User: The target is a co-chaperone DjlA N-terminal domain-containing protein from Alphaproteobacteria: MFDRLLDLLAGRGEWTSEKPADDLPLAVAALLIELARMDDKVNAVERRTIEQLLVRMFSLDAKSVQSLVEQADQAMQRSTQYFPFTQQICRHASADMRVQIIEMLWTVAYADGALDPDEDALIRQVAGLIQVSDWERGAARKRALERLASSEPVRRSPWAVAD

The starting design is an 80-residue minibinder: SAAERAARQVEREAIEAYREAVQIFEDNPGMDWAQARDIVNYTMYEVKGEMRAMGFSSRTIDFVESLYKGLLRIVDRLAQ

Backbone model:
Amino acid sequence: MFDRLLDLLAGRGEWTSEKPADDLPLAVAALLIELARMDDKVNAVERRTIEQLLVRMFSLDAKSVQSLVEQADQAMQRSTQYFPFTQQICRHASADMRVQIIEMLWTVAYADGALDPDEDALIRQVAGLIQVSDWERGAARKRALERLASSEPVRRSPWAVAD
Amino acid sequence: SAAERAARQVEREAIEAYREAVQIFEDNPGMDWAQARDIVNYTMYEVKGEMRAMGFSSRTIDFVESLYKGLLRIVDRLAQ
């Protein structure tokens, strides 16, 4: 389980990284912010939703998630290109993490109401770039909608060790 | 319980990996610390995904993550 960390640090594995945009949490945050601001401004509901999702996925504290969202917002203001962030996800995120990222995008898209066609198009394009199949994207959408309808997310693996 | 024993075993393995990583840092003062930071971050998220898939509790996953964040703090000190 921990051998990849040790092998890469010791120089025994292939490691490729990109410049400062190699931060996986920043890449995910940037995609969420871009999706949310398609209607001009990120509202308070969307921002809170983005923060909660990032805290859950990356185990961030309150200061860290606020800083991350600020960095993501600044990055997207300087550039409308999200391709470097999808490349970061392809290089560093597992297949399971990629599906979770798509589910997070659906959750933000539905956070304050009905899905905008432009949001649907962005999620479809991102899914293609990070190699999430049409079926997986649709299943992730269904999970996001079911979670929002229940008002509490029940998304834990049934194999979770719970005593 | 078996679940408690499995959690303790993975925690021990994580502590051992942490100690080995620190030794690697100490043995390699000319290391590319920006790359080391990227490696620690990437493998942290990879391991968390694997542990979720194996059904470990969030408490156990958080413990392992705290060790990885400890490595990040060491890397940040050594990079200065």

How does it sit on the target?

Expert: Its three helices gather around the target's largely hydrophobic N-terminal segment. Helix 1 covers target Met1, Phe2, Leu6 and Leu9, while helix 3 meets Phe2 and Leu5. Helix 2 runs from target Met1 to Trp15 and also reaches Phe58, with binder Glu46 forming a salt bridge to target Arg4. None of these binders has been made or assayed; all structures and binding effects are predictions.

User: What does D62N do?

Expert: It is predicted to be harmless, with no real gain. Neither aspartate nor asparagine at this helix 3 position keeps a target contact, although the pose shifts and binder Asp38 leaves target Trp15. The starting design remains the parent, the best so far and the basis for the next mutation.

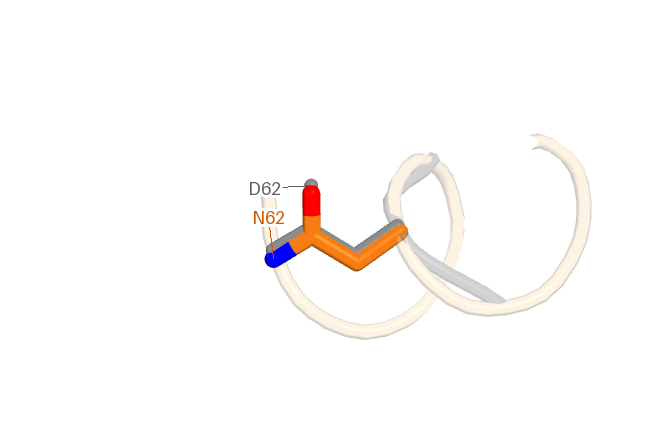
D62N is shown with the old binder overlaid on the new pose, old side chain gray and new orange; target residues, blue in close-ups, are too distant to appear. The close-ups each come from a single predicted structure, whose polar contacts are dashed; a bond that most other predictions lack is treated as absent in the text.

User: What about I15E, V47T, G49A and S58Q together?

Expert: This is a far better predicted binder and becomes the parent. On helix 2, Ala49 reaches target Asp96 and Met97, where glycine had no steady partner, and Thr47 keeps valine's contacts with target Met1 and Phe2. Binder positions 15 and 58 make no lasting contact before or after. As the pose shifts, binder Tyr42 hydrogen-bonds to the target's His92 backbone and binder Glu46 meets target Met97. The broader interface may explain the gain, but no single mutation can be credited.

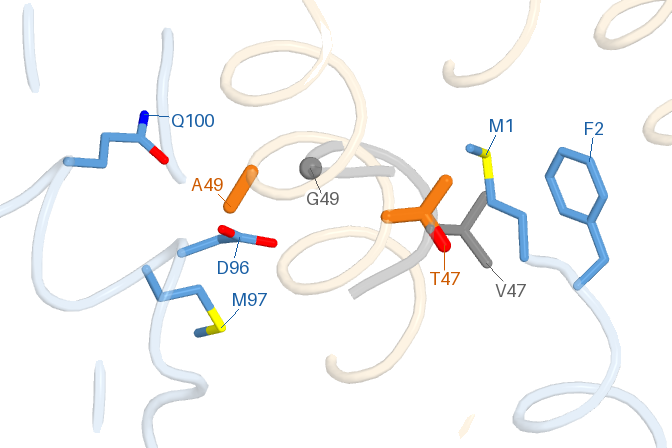
V47T and G49A appear with target Met1, Phe2, Asp96, Met97 and Gln100.

User: And E13R?

Expert: The predicted effect is neutral, so the parent stays. Arginine on helix 1 lies against target Phe2 as glutamate did, and adds a salt bridge to target Asp3. That pairing may only repay the cost of taking its charges out of water.

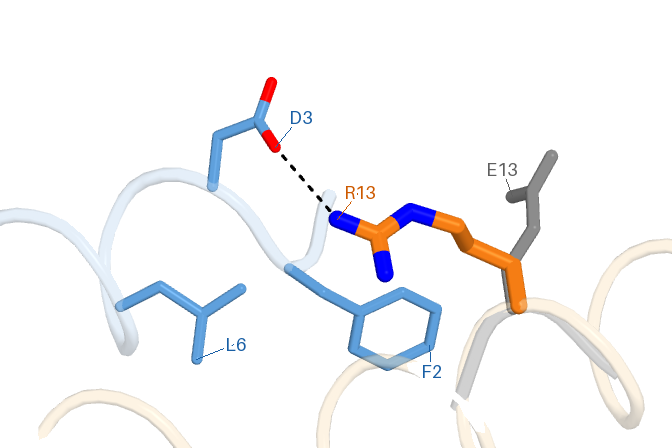
E13R is shown with target Phe2, Asp3 and Leu6.

User: How does E46I fare?

Expert: It is predicted to be very harmful. Isoleucine gives up glutamate's salt bridge to target Arg4 and its contact with Met97, and binder Tyr42, Met44 and Lys48 each lose an interaction. This suggests that the acid anchors helix 2.

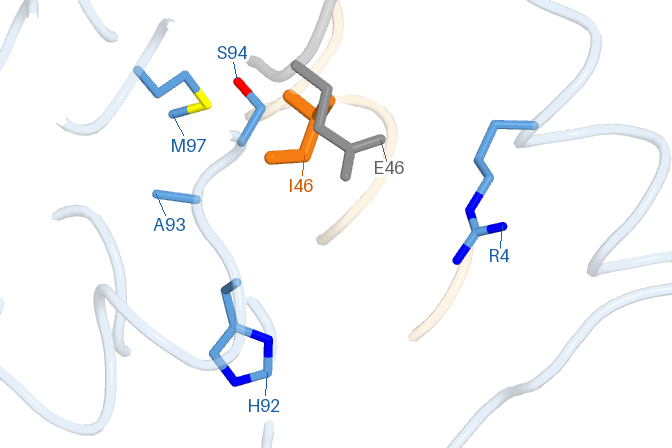
E46I appears with target Arg4, His92, Ala93, Ser94 and Met97.

User: What happens with A14G?

Expert: The predicted effect is positive, and Gly14 joins the parent. Alanine on helix 1 rested against target Phe2, which glycine only grazes. Binder Asp38 gains contact with target Lys19 and a hydrogen bond to the Ala21 backbone, while binder Glu46 and Thr47 lose target Met97 and Phe2, respectively. Removing the methyl may let the helices settle differently.

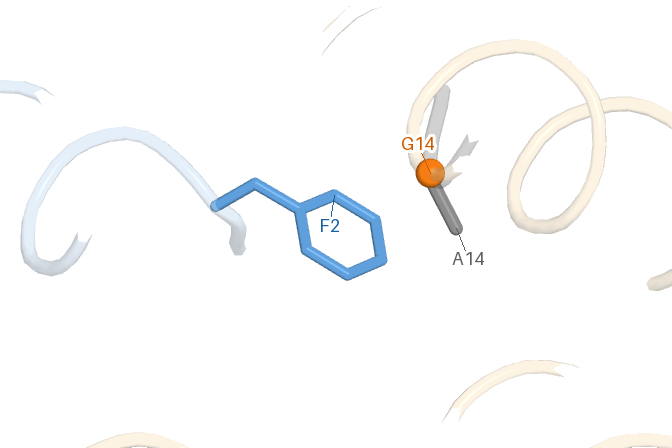
A14G is shown beside target Phe2.

User: And K69L?

Expert: This is a much poorer predicted binder. Lysine on helix 3 donates a hydrogen bond to the target's Ser59 backbone, which leucine's side chain cannot do. Binder Asp38 also loses its new contacts, so a long polar residue here seems to help hold the binder in place.

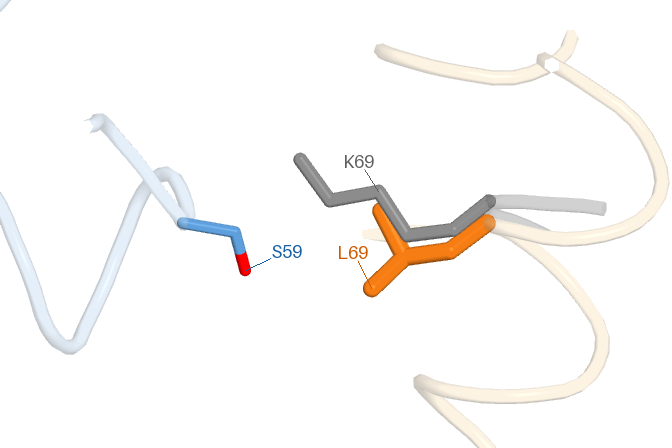
K69L is shown with target Ser59.

User: What does R52Y do?

Expert: Its predicted effect is strongly negative. Arginine on helix 2 lies against target Arg56 despite their like charges. Tyrosine instead meets target Gln125 and Leu129 in a shifted pose, and binder Asp38 leaves target Lys19 and Ala21. Relieving the apparent repulsion seems not to compensate for the rearrangement.

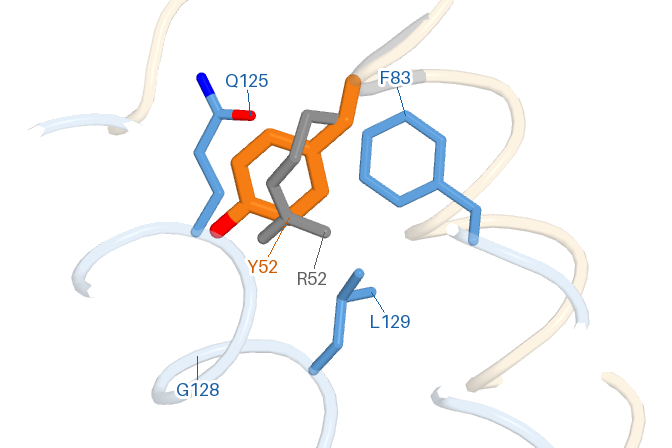
R52Y appears with target Phe83, Gln125, Gly128 and Leu129, the old binder overlaid on the new pose.

User: How about M31Y, V40D, K48L and E65Q?

Expert: Together they are predicted to be very harmful, and the binder cannot be placed reliably. In the parent, Lys48 and Glu65 hydrogen-bond to target Ser59, Lys48 also bonds to the target's Arg56 backbone, and binder Met31 and Val40 brush target Leu9. Losing lysine's bonds or putting an acid near leucines could each contribute.

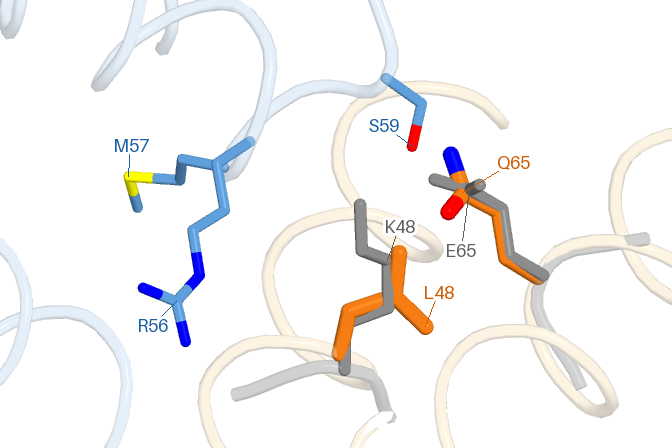
K48L and E65Q are overlaid on the parent's pose with target Arg56, Met57 and Ser59.

User: And N41T?

Expert: It is predicted to be helpful and is carried forward. Asparagine on helix 2 only skims target Ala21, whereas threonine sits against it, perhaps because its methyl suits that small nonpolar surface. Binder Glu46 regains target Met97, though binder Asp38 releases target Lys19 and Ala21.

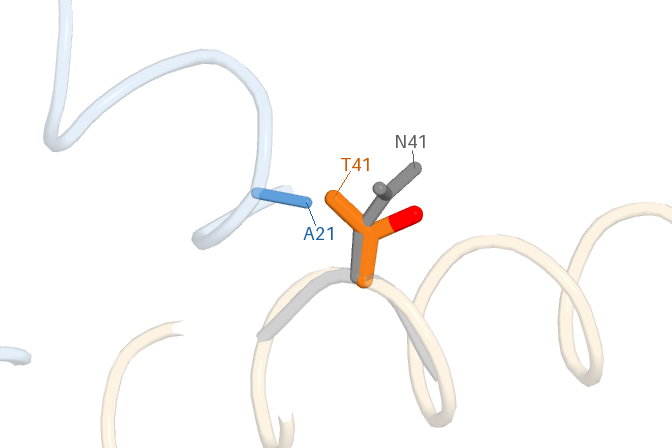
N41T is shown beside target Ala21.

User: What about I39L, E46L, R52E and E65K?

Expert: The design is a far poorer predicted binder, with no dependable placement. It reshapes binder Ile39, which meets target Leu8, Leu9 and Trp15, and reverses the charges facing target Arg56 and Ser59. It also removes the acid paired with target Arg4, a plausible cause given E46I, though not isolated here.

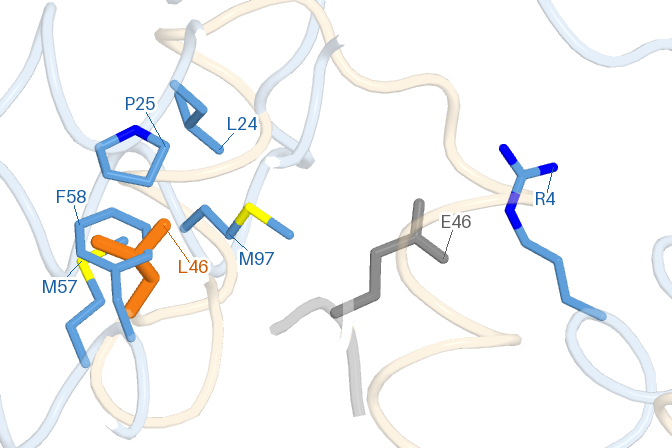
E46L is overlaid on the parent's pose among target residues including Arg4, Phe58 and Met97.

User: What happens with E50D?

Expert: It is predicted to be very harmful. Glutamate on helix 2 rests against target Met1; the shorter aspartate loses that contact and sits near target Asp96, probably causing repulsion. Binder Tyr45 also loses its hydrogen bond to the target's Ala21 backbone.

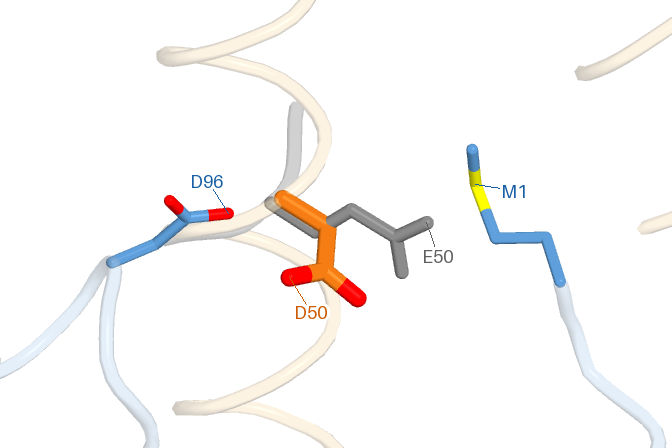
E50D appears with target Met1 and Asp96.

User: And G14Y, I39M, Y45F and E65G?

Expert: The predicted effect is strongly negative, leaving the pose uncertain. Binder Phe45 lacks the hydroxyl that likely bonded to target Ala21, and Gly65 has no side chain to offer target Ser59. Binder Tyr14 may crowd target Phe2, while Met39 changes the shape facing target Trp15. Their effects cannot be separated.

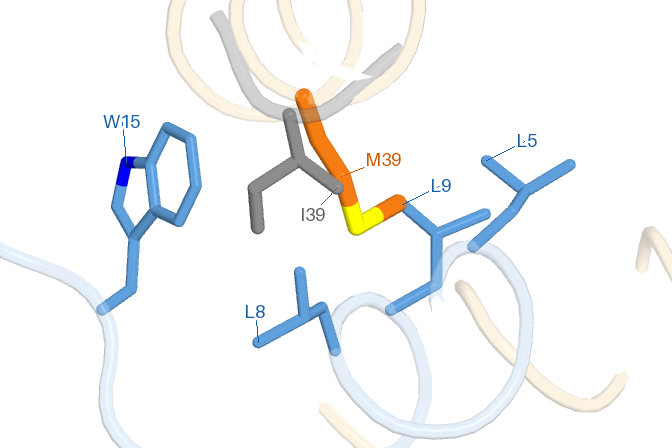
I39M is overlaid on the parent's pose with target Leu5, Leu8, Leu9 and Trp15.

User: How do D38E, V40I, M51L and R52Y fare?

Expert: They give a much poorer predicted binder. Glu38 adds hydrogen bonds to target Trp15 and Ser17, while Ile40 and Leu51 retain target Leu9 and Met1, respectively. Tyr52 touches target Arg56 and Gln100 but lacks arginine's hydrogen bond to the Arg56 backbone. That loss, with contacts dropped by binder Val10, Thr41 and Tyr42, may outweigh the additions.

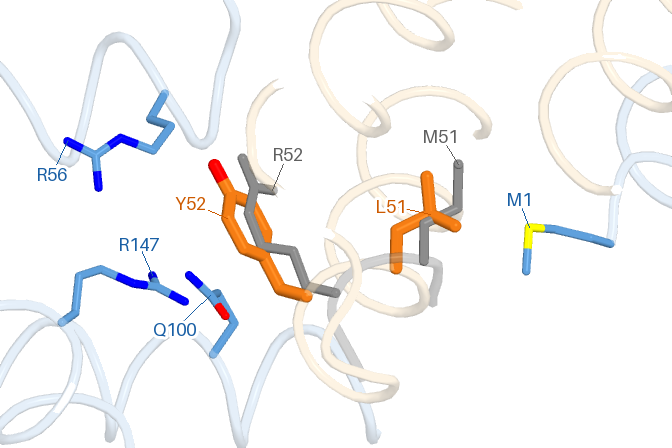
R52Y and M51L appear with target Met1, Arg56, Gln100 and Arg147.

User: What about E13W, G14I, M31W and A36L?

Expert: The set is predicted to be very harmful, and no trustworthy pose emerges. In the parent, Glu13 lies on target Phe2 and Gly14 grazes it, while binder Met31 and Ala36 scarcely reach target Leu9. All four replacements are larger, so crowding is a possible explanation.

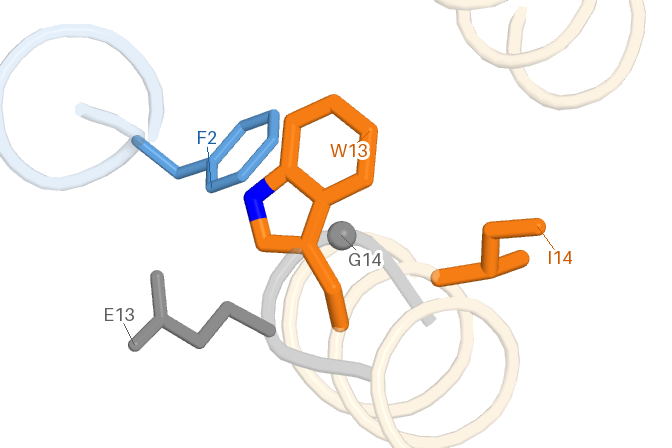
E13W and G14I are overlaid on the parent's pose beside target Phe2.

User: And E46R?

Expert: Its predicted effect is strongly negative. The salt bridge to target Arg4 gives way to neighboring positive charges, contact with target Met97 disappears, and the pose shifts. Together with E46I, this points to a need for negative charge here.

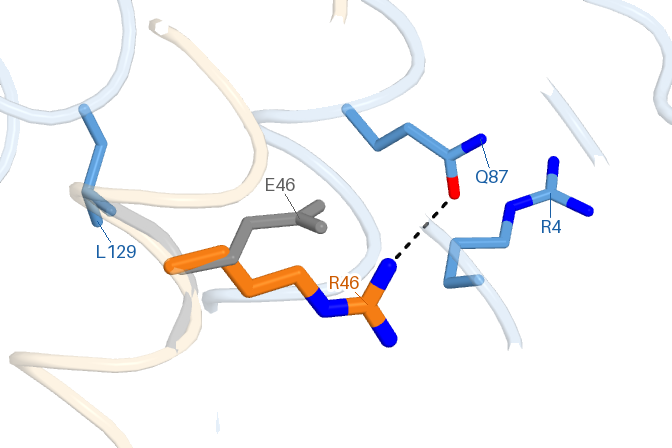
E46R appears with target Arg4, Gln87 and Leu129, the old binder overlaid on the new pose.

User: What do E13Q, G14Y, E46T and L71I do?

Expert: They make a far poorer predicted binder whose placement is unresolved. Two mutations alter the surface facing target Phe2, and L71I changes a marginal contact with target Leu5. E46T removes the charge paired with target Arg4, a likely but unproven contributor.

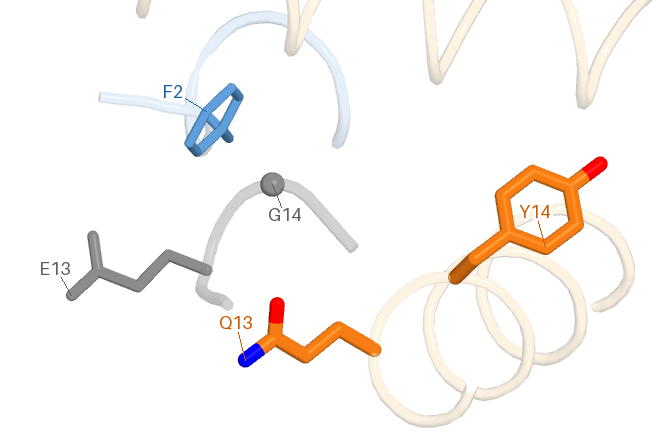
E13Q and G14Y are overlaid on the parent's pose beside target Phe2.

User: How about E13L?

Expert: It is predicted to be very harmful. Leucine touches target Phe2 just as glutamate did, so the local contact does not explain this. Binder Gln58 gains target Arg56, but binder Ile24, Tyr42 and Tyr45 lose interactions. Since arginine was tolerated, the position may prefer a long, charged side chain.

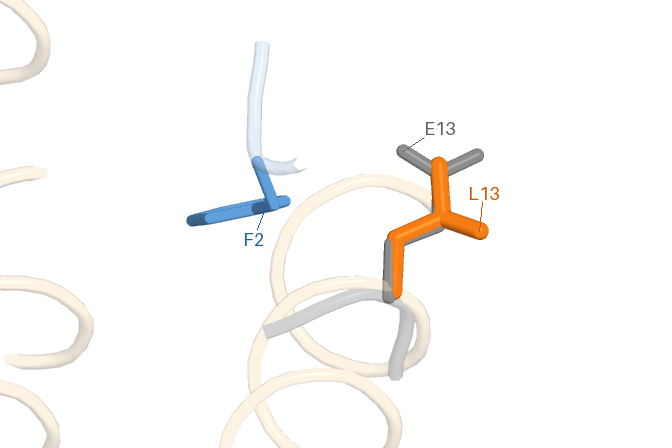
E13L is shown beside target Phe2.

User: And E20W, Y42M, K48Q and Q58E?

Expert: The predicted effect is strongly negative, with no reliable pose. The parent's Tyr42 touches target Trp15, Pro20, His92 and Met97, and methionine is unlikely to reproduce that fit or the hydrogen bond to His92. The other mutations alter side chains facing target Leu6, Arg56 and Ser59, so the blame may be shared.

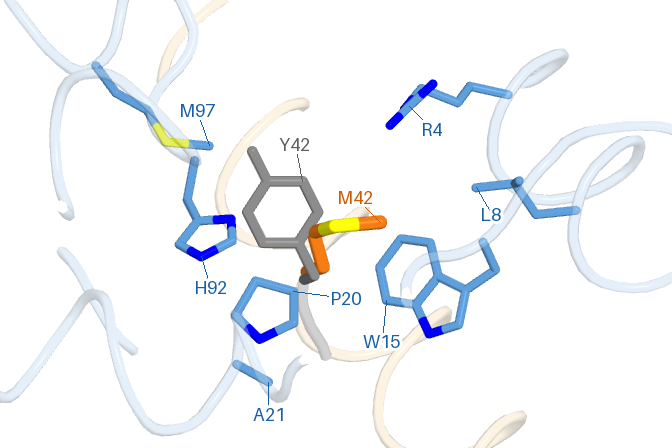
Y42M is overlaid on the parent's pose among target residues including Trp15, Pro20, His92 and Met97.

User: Which design comes out best overall?

Expert: The one carrying A14G, I15E, N41T, V47T, G49A and S58Q is a far better predicted binder than the start, with a confidently modelled interface: SAAERAARQVEREGEEAYREAVQIFEDNPGMDWAQARDIVTYTMYETKAEMRAMGFSQRTIDFVESLYKGLLRIVDRLAQ

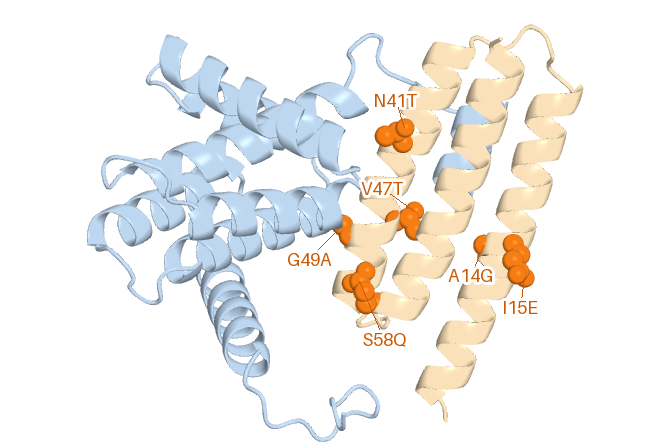
The whole complex shows the target in pale blue and the binder in pale orange, with side chains that differ from the start as orange spheres.

User: What does this target want from a binder?

Expert: The predictions favor largely nonpolar cover for the target's N-terminal segment: binder Val10, Ala17, Val64 and Tyr68 around target Phe2, and binder Ile24, Phe25, Ile39 and Val40 around target Leu9. Helix 2 extends that interface through Tyr42, Tyr45, Lys48 and Ala49, though none of these is varied alone.

Single mutations support binder Glu46 against target Arg4, the reach of binder Glu50 toward target Met1, and the long, basic binder Arg52 and Lys69 beside target Arg56 and Ser59. They also favor glycine at binder position 14, threonine at 41, and glutamate or arginine at 13.

The predictions argue against removing the acid at binder position 46, shortening it at 50, or placing leucine at 13 or 69 or tyrosine at 52. Bulk at 14 also looks unfavorable, although that evidence comes only from combined mutations.